# Designing a nanobody against HK97-gp10

The target is bacteriophage HK97-gp10, a tail component from an uncultured Caudovirales phage.

Target sequence: MSAVVEKKKAFTKNQCHNIYVEAYEAGMKAGNEVGVPKFVVGDAIGLSNEIDYTKPTFIMDGLCGFAWVNIKPARGAFVNYLKSRQVGSNGYYGGFEIWVREFGQSVDRKTAFARAFADVLNKYGINASVGSRLD

Starting nanobody, numbered sequentially along the chain: QVQLVESGGGLVQSGDSLRLSCTASGRLSDLDIVGWYRQAPGKRRELVADIKSSGSTYYADSVKGRFTISRDNTKDTVYLQMNSLKPEDTAVYYCNAIDERLKKEYWGKGTQVTVSS

Structure prediction before any mutation:
């Protein structure tokens, strides 16, 4: 009995869209759920203890830094889909990179986004890894 | 050591336009992505628009059709043209840039935009 050669099925545009939406939603959920201290600093309203949110406020969201997802190889249906949506770019050191633009400066939230995003991609056989760096 | 300096914020009425400028202290052409975030009171900073060195642009759904980002490398400046402003656009607007080769991210100090009804 000959071995069955499985044809590698390219993802359709709709499948890529669904994978991307799932990965993005997982990333947002993970980033939002990170338990980091949050402090709101701002001006008081008159003599009250209430913050005047019509003036600038500062939210401290843990350590500052950035994160990205790296997809290797930088080709295939999903990467072509990302390029068509103008998401990400070719990495200078290989792979296709998506920089996490969400969550302001919070490295912990950005890394959680990137990890959850990458985990969904890997579930669909798209080879993805995470990078992060403190400011 | 790139510094980003925003200008052009102010108080305007609903329906008005403003143009924000972000000038880089170094060569803008060395930055792979430059863009604008905004932070409304009590909220997290959110991406509004960005422009890649290739000229490719991204816009958040809430600003599509109203905001236009552009890049002038000869002036090391990125612009955000904001038309049909709404009270919901009230925020501090921050310039952001990414150098993907050096793995560095830069932030401006922000400029206030206030839109009254």
């Amino acid at each position: 009995m000959s071995a069955v050669v499985e044809k590698k099925k390219a993802f359709t545009k709709n499948q890529c869209h669904n994978i991307y939406v799932e990965a993005y939603e997982a990333g947002m959920k993970a980033g939002n759920e990170v338990g980091v201290p949050k402090f709101v600093v701002g001006d008081a309203i008159g003599l009250s203890n209430e913050i005047d949110y019509t003036k600038p406020t500062f939210i401290m969201d843990g350590l500052c830094g950035f994160a990205w997802v790296n997809i290797k190889p930088a080709r295939g249906a999903f990467v072509n889909y990302l390029k068509s949506r103008q998401v990400g770019s070719n990495g200078y050191y290989g792979g296709f990179e998506i920089w996490v633009r969400e969550f302001g400066q919070s490295v912990d939230r950005k890394t959680a986004f990137a990890r959850a995003f990458a985990d969904v991609l890997n579930k669909y056989g798209i080879n993805a890894s995470v990078g992060s760096r403190l400011d | 050591q790139v510094q980003l300096v925003e200008s052009g914020g102010g108080l305007v009425q609903s329906g008005d336009s403003l143009r924000l400028s972000c000038t880089a202290s170094g060569r803008l052409s060395d930055l792979d992505i430059v863009g604008w975030y905004r932070q409304a009171p009590g909220k997290r900073r959110e991406l509004v628009a960005d422009i890649k060195s290739s000229g490719s642009t991204y816009y958040a759904d809430s600003v599509k059709g109203r905001f236009t980002i552009s890049r002038d490398n000869t002036k090391d400046t990125v612009y955000l043209q904001m038309n049909s402003l709404k009270p919901e656009d009230t925020a501090v607007y921050y310039c952001n840039a990414i150098d993907e080769r050096l793995k560095k991210e830069y932030w401006g100090k922000g400029t206030q935009v206030t839109v009254s009804s």

All structures and binding outcomes here are computed predictions, not measurements.

## CDR1 and CDR2 near the target's Arg101

Round 1 makes the change I33H in the binder's CDR1. Given this change, the binder is predicted to bind worse than the template, the best design so far, which is now the starting nanobody. Ile33 only grazes the target's Arg101, and the histidine variant cannot be placed reliably on the target. Such a light contact does not explain the loss, and Ile33 stays.

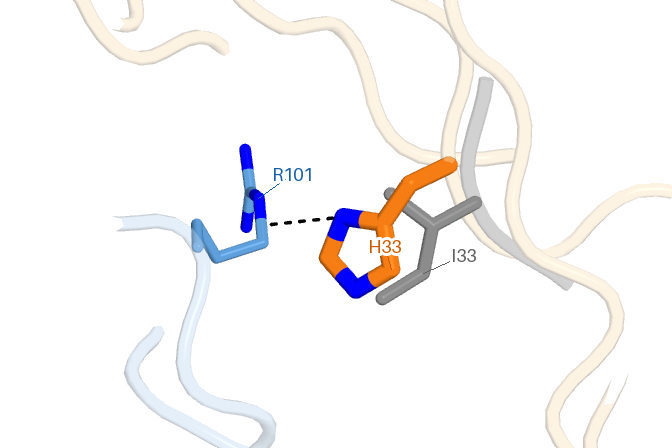
I33H near target Arg101, with the old side chain gray, the new one orange and target residues blue. Throughout, dashed lines are the polar contacts of just the one model drawn; the discussion ignores those that don't recur across predictions.

Round 2 applies D50S in CDR2, and binding is expected to weaken. Asp50 forms a salt bridge with the target's Arg101, whereas the serine variant has no dependable binding geometry. Serine is short and neutral, so the lost charge pairing is a plausible cause. The template keeps Asp50.

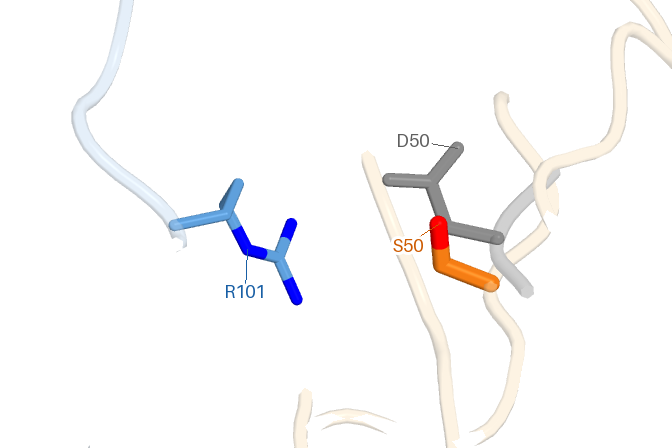
D50S beside target Arg101.

## The binder's loops near Tyr92 and Gln86

In round 3, the CDR3 variant R101V/E105S is modelled to bind less favorably than the template. The binder's own Arg101 lies against the target's Tyr92 and hydrogen-bonds through its backbone to Tyr93, while its Glu105 rests on the target's Phe66. The variant's position is uncertain, and neither change can be blamed alone. Both are dropped.

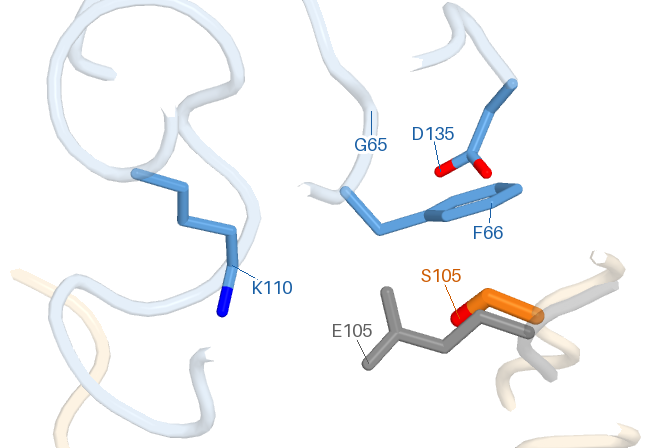
E105S with target Gly65, Phe66, Lys110 and Asp135.

Round 4 gives the binder I33V in CDR1, and it is predicted to bind worse. Valine is a carbon shorter than the isoleucine that brushes the target's Arg101, and no reliable complex emerges. Since histidine also falls short in the model, the exact shape of Ile33 may matter, perhaps for supporting the loop. It is retained.

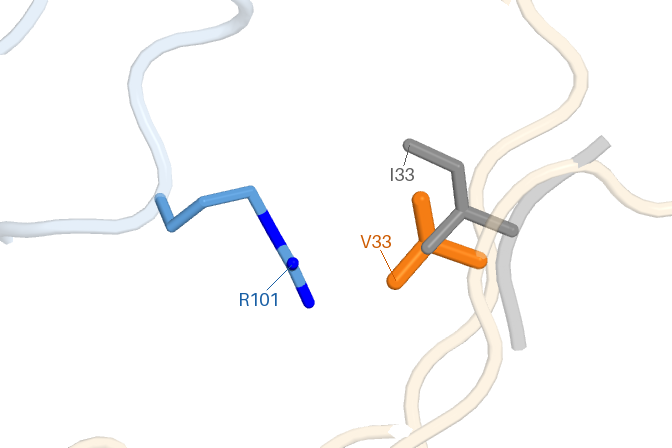
I33V near target Arg101.

When round 5 applies S56G/R101T, binding is predicted to weaken. Ser56 in CDR2 skims the target's Gln86, and glycine removes its side chain. Threonine in CDR3 offers much less surface to the target's Tyr92 than arginine does. The complex is poorly defined, the two effects cannot be separated, and the template stands.

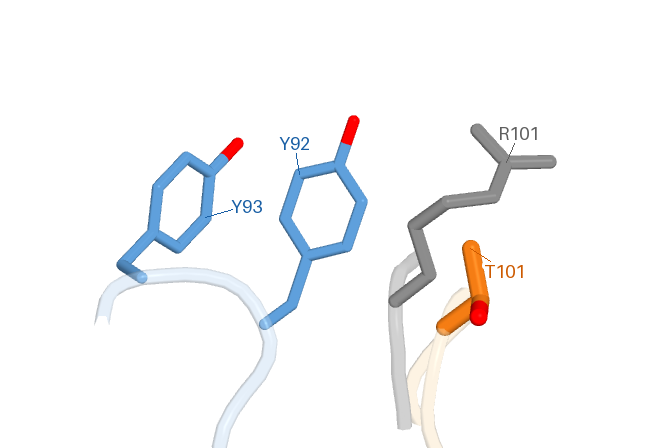
R101T with target Tyr92 and Tyr93.

In round 6, R101S alone gives a variant computed to bind less favorably than the template. Its placement is unreliable, so no new contacts can be read. Serine could in principle keep the backbone bond to the target's Tyr93, which points to the side chain's contact with Tyr92 as the important loss. Arginine stays.

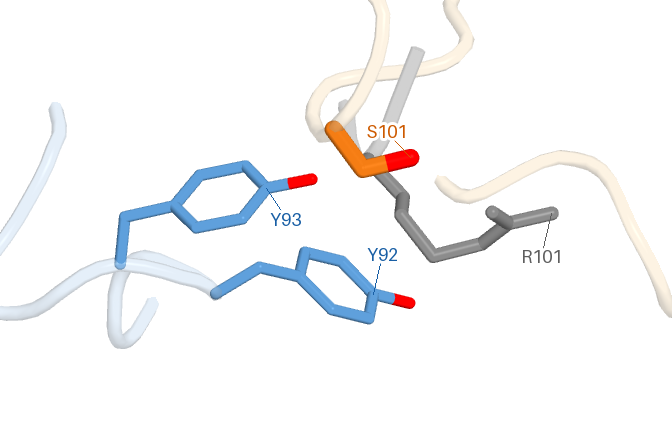
R101S, laid onto the earlier design's pose, with target Tyr92 and Tyr93.

Round 7 gives the binder R101N, and it is expected to bind worse. Asparagine is polar, but lacks the length and charge that let arginine lie along an aromatic ring such as the target's Tyr92. The variant finds no convincing position and is set aside.

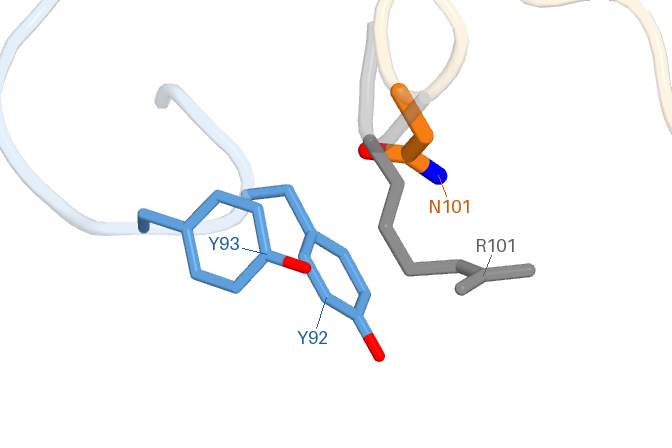
R101N with target Tyr92 and Tyr93.

When round 8 applies S56R in CDR2, binding is expected to weaken. A small residue that scarcely reaches the target's Gln86 becomes long and positive, and the modelled complex becomes uncertain. Crowding or repulsion from the target's nearby Lys83 and Arg85 is possible, though no contact establishes either. Ser56 remains.

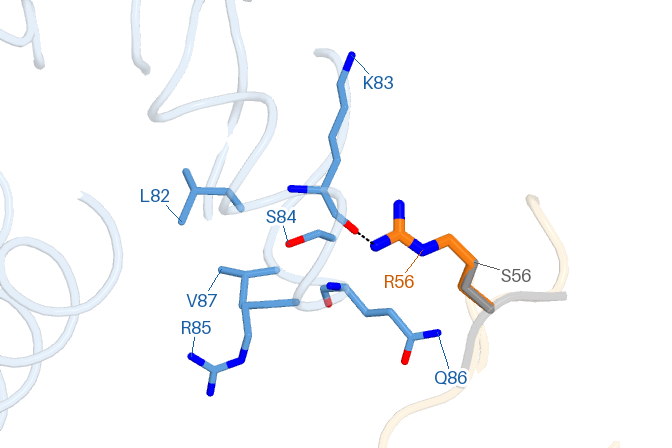
S56R beside the target segment from Leu82 to Val87, including Gln86.

## CDR3 and the target's aromatic surface

In round 9, the CDR3 variant E105W is modelled to bind about as favorably as the template. Glu105 touches the target's Phe66, and the larger tryptophan also reaches Trp99 and Lys110. Elsewhere, the target's Tyr92 loses its hydrogen bond with binder Asp32 and its packing with binder Glu100, and Tyr93 loses its bond to the backbone of binder Arg101. Gains and losses appear to cancel, and the template is unchanged.

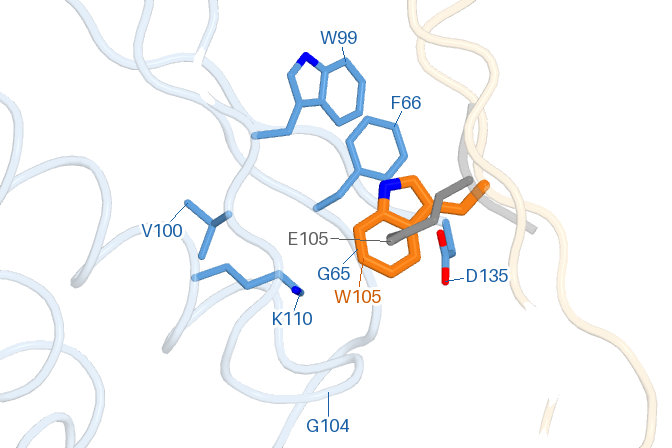
E105W with target residues including Phe66, Trp99 and Lys110.

Round 10 gives the binder R101A, and it is predicted to bind worse. Only a methyl group remains of the side chain that covers the target's Tyr92, and the variant has no trustworthy placement. This again suggests that the backbone bond to Tyr93 is not enough. Alanine is not adopted.

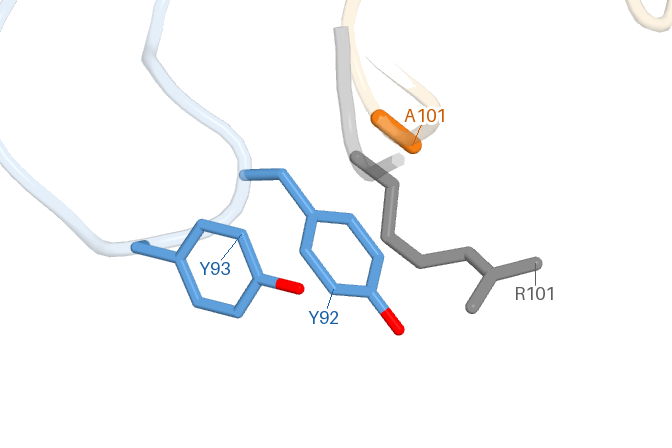
R101A with target Tyr92 and Tyr93.

When round 11 applies K103R in CDR3, binding is predicted to strengthen greatly. Lys103 lies against the target's Trp68 and Trp99, forms a salt bridge with Glu97, and hydrogen-bonds through its backbone to Arg133. Arginine keeps all of this and also presses against Arg133. Its broad, flat guanidinium group probably fills this aromatic site better than lysine's small tip, while preserving the charge. The variant becomes the template.

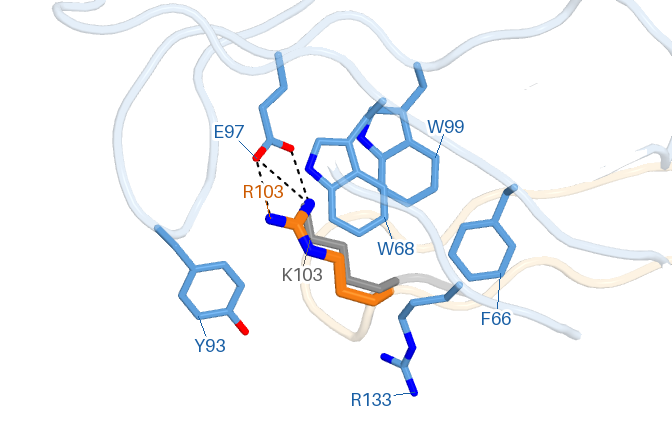
K103R with target residues including Trp68, Glu97, Trp99 and Arg133.

In round 12, the CDR3 variant R103K/K104R is computed to bind less favorably than the new template. Restoring lysine at 103 gives up the packing against the target's Arg133. At 104, a lysine that grazes the target's Phe66 becomes an arginine whose positive charge sits close to Arg133. Round 11 suggests that the reversal is costly, but the share due to K104R is unknown. Neither is kept.

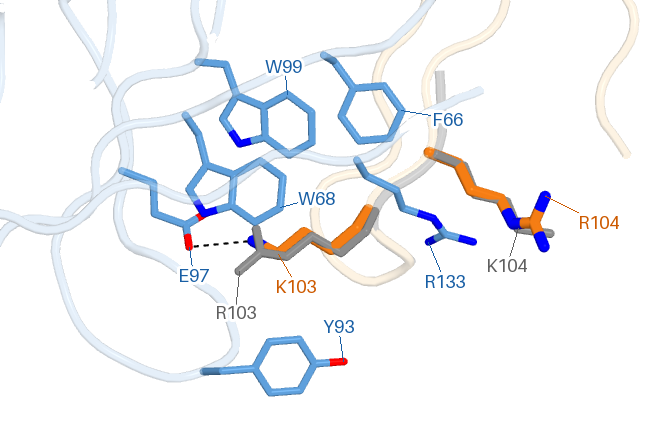
R103K/K104R with target residues including Phe66, Trp68, Glu97, Trp99 and Arg133.

Round 13 gives the binder E100R in CDR3, and it is expected to bind better. Glu100 hydrogen-bonds to the target's Ser89 and lies against Tyr92 and Trp99. Arginine keeps the aromatic contacts, trades the Ser89 bond for one to the backbone of Asn90, and adds a salt bridge with Glu97. Reversing the charge near this acidic target residue probably explains the gain. The template now carries Arg100 and Arg103.

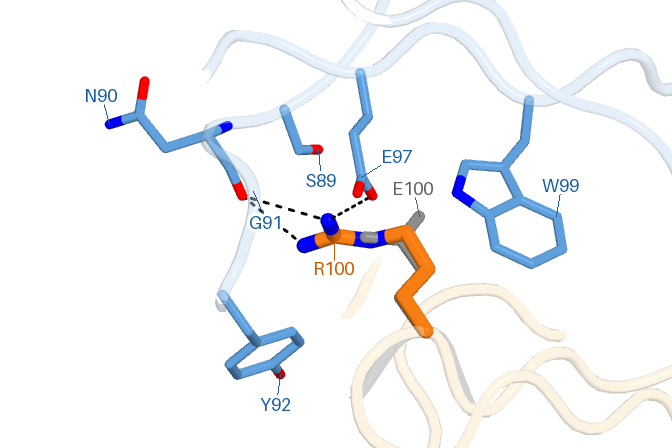
E100R with target residues including Ser89, Asn90, Tyr92, Glu97 and Trp99.

When round 14 applies N96D/R103G in CDR3, binding is expected to weaken sharply. In the template, Asn96 hydrogen-bonds to the target's Arg101, while Arg103 meets the target's Phe66, Trp68, Trp99 and Arg133 and pairs with Glu97. No reliable complex forms in the model. Glycine discards a well-connected side chain, but the effect of the aspartate is not isolated. Both changes are dropped.

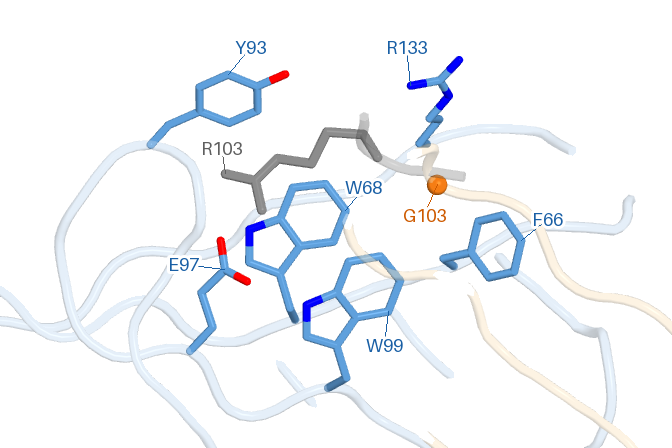
R103G with target residues including Phe66, Trp68, Glu97, Trp99 and Arg133.

In round 15, the R101I variant is modelled to bind far less favorably than the template, and its position is uncertain. Isoleucine offers hydrophobic bulk, but is branched and uncharged. Taken with the other replacements, this suggests that the target's Tyr92 favors arginine's reach or charge over small, polar or branched alternatives. The binder keeps Arg101.

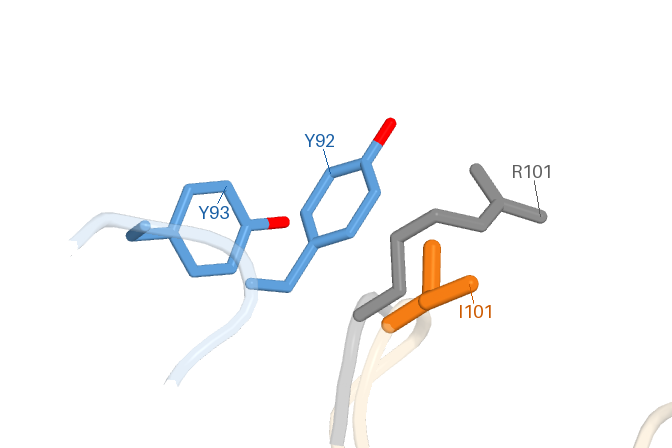
R101I with target Tyr92 and Tyr93.

Round 16 gives the binder V34A/I98V, and it is predicted to bind better. Position 34 in CDR1 has no steady target contact before or after, and Val98 in CDR3 touches the target's Trp99 as isoleucine does. Meanwhile, binder Glu105 gains packing and a hydrogen bond with Trp99, and is no longer close to the like-charged target Asp135. The smaller side chains may let CDR3 settle differently, though neither can be credited alone. Both are carried forward.

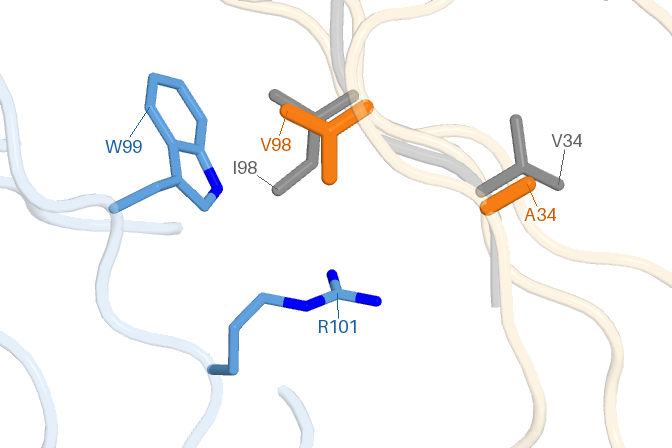
V34A/I98V with target Trp99 and Arg101.

## What the target wants

The best design carries V34A/I98V/E100R/K103R. It is predicted to bind far better than the starting nanobody, with a confidently modelled interface.

Final sequence: QVQLVESGGGLVQSGDSLRLSCTASGRLSDLDIAGWYRQAPGKRRELVADIKSSGSTYYADSVKGRFTISRDNTKDTVYLQMNSLKPEDTAVYYCNAVDRRLRKEYWGKGTQVTVSS

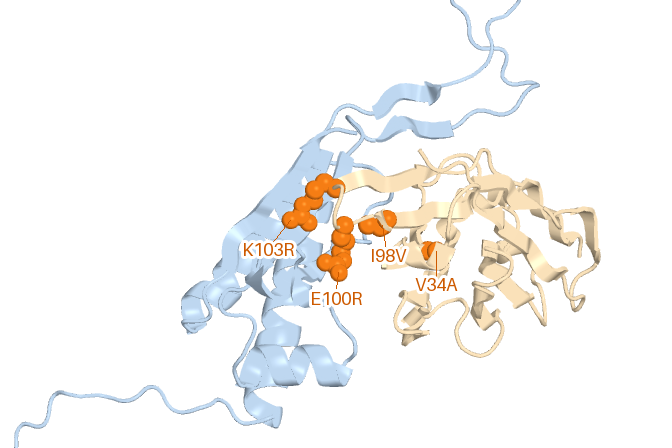
The whole final complex, with the target pale blue, the binder pale orange and the side chains that differ from the start as orange spheres.

The predictions favor arginine at binder positions 100, 101 and 103, lying along the target's Tyr92, Trp68 and Trp99, with Arg100 and Arg103 pairing with the target's Glu97. Next to Trp99, they favor Val98, tested only together with Ala34. Glu105 suffices at the target's Phe66 and Trp99, and tryptophan there brings no net gain in the one template tested.

Around the target's Arg101, the predictions favor an acidic residue at binder position 50 and isoleucine at 33. Asn96 and the framework's Tyr37 and Leu47 complete that site. Binder Asp32, Lys52 and the framework's Arg44, Arg45 and Trp107 also make contacts, but are untested.

The predictions argue against shortening binder Arg101, neutralizing Asp50, replacing Ile33 with histidine or valine, returning to lysine at 103, and putting arginine at 56.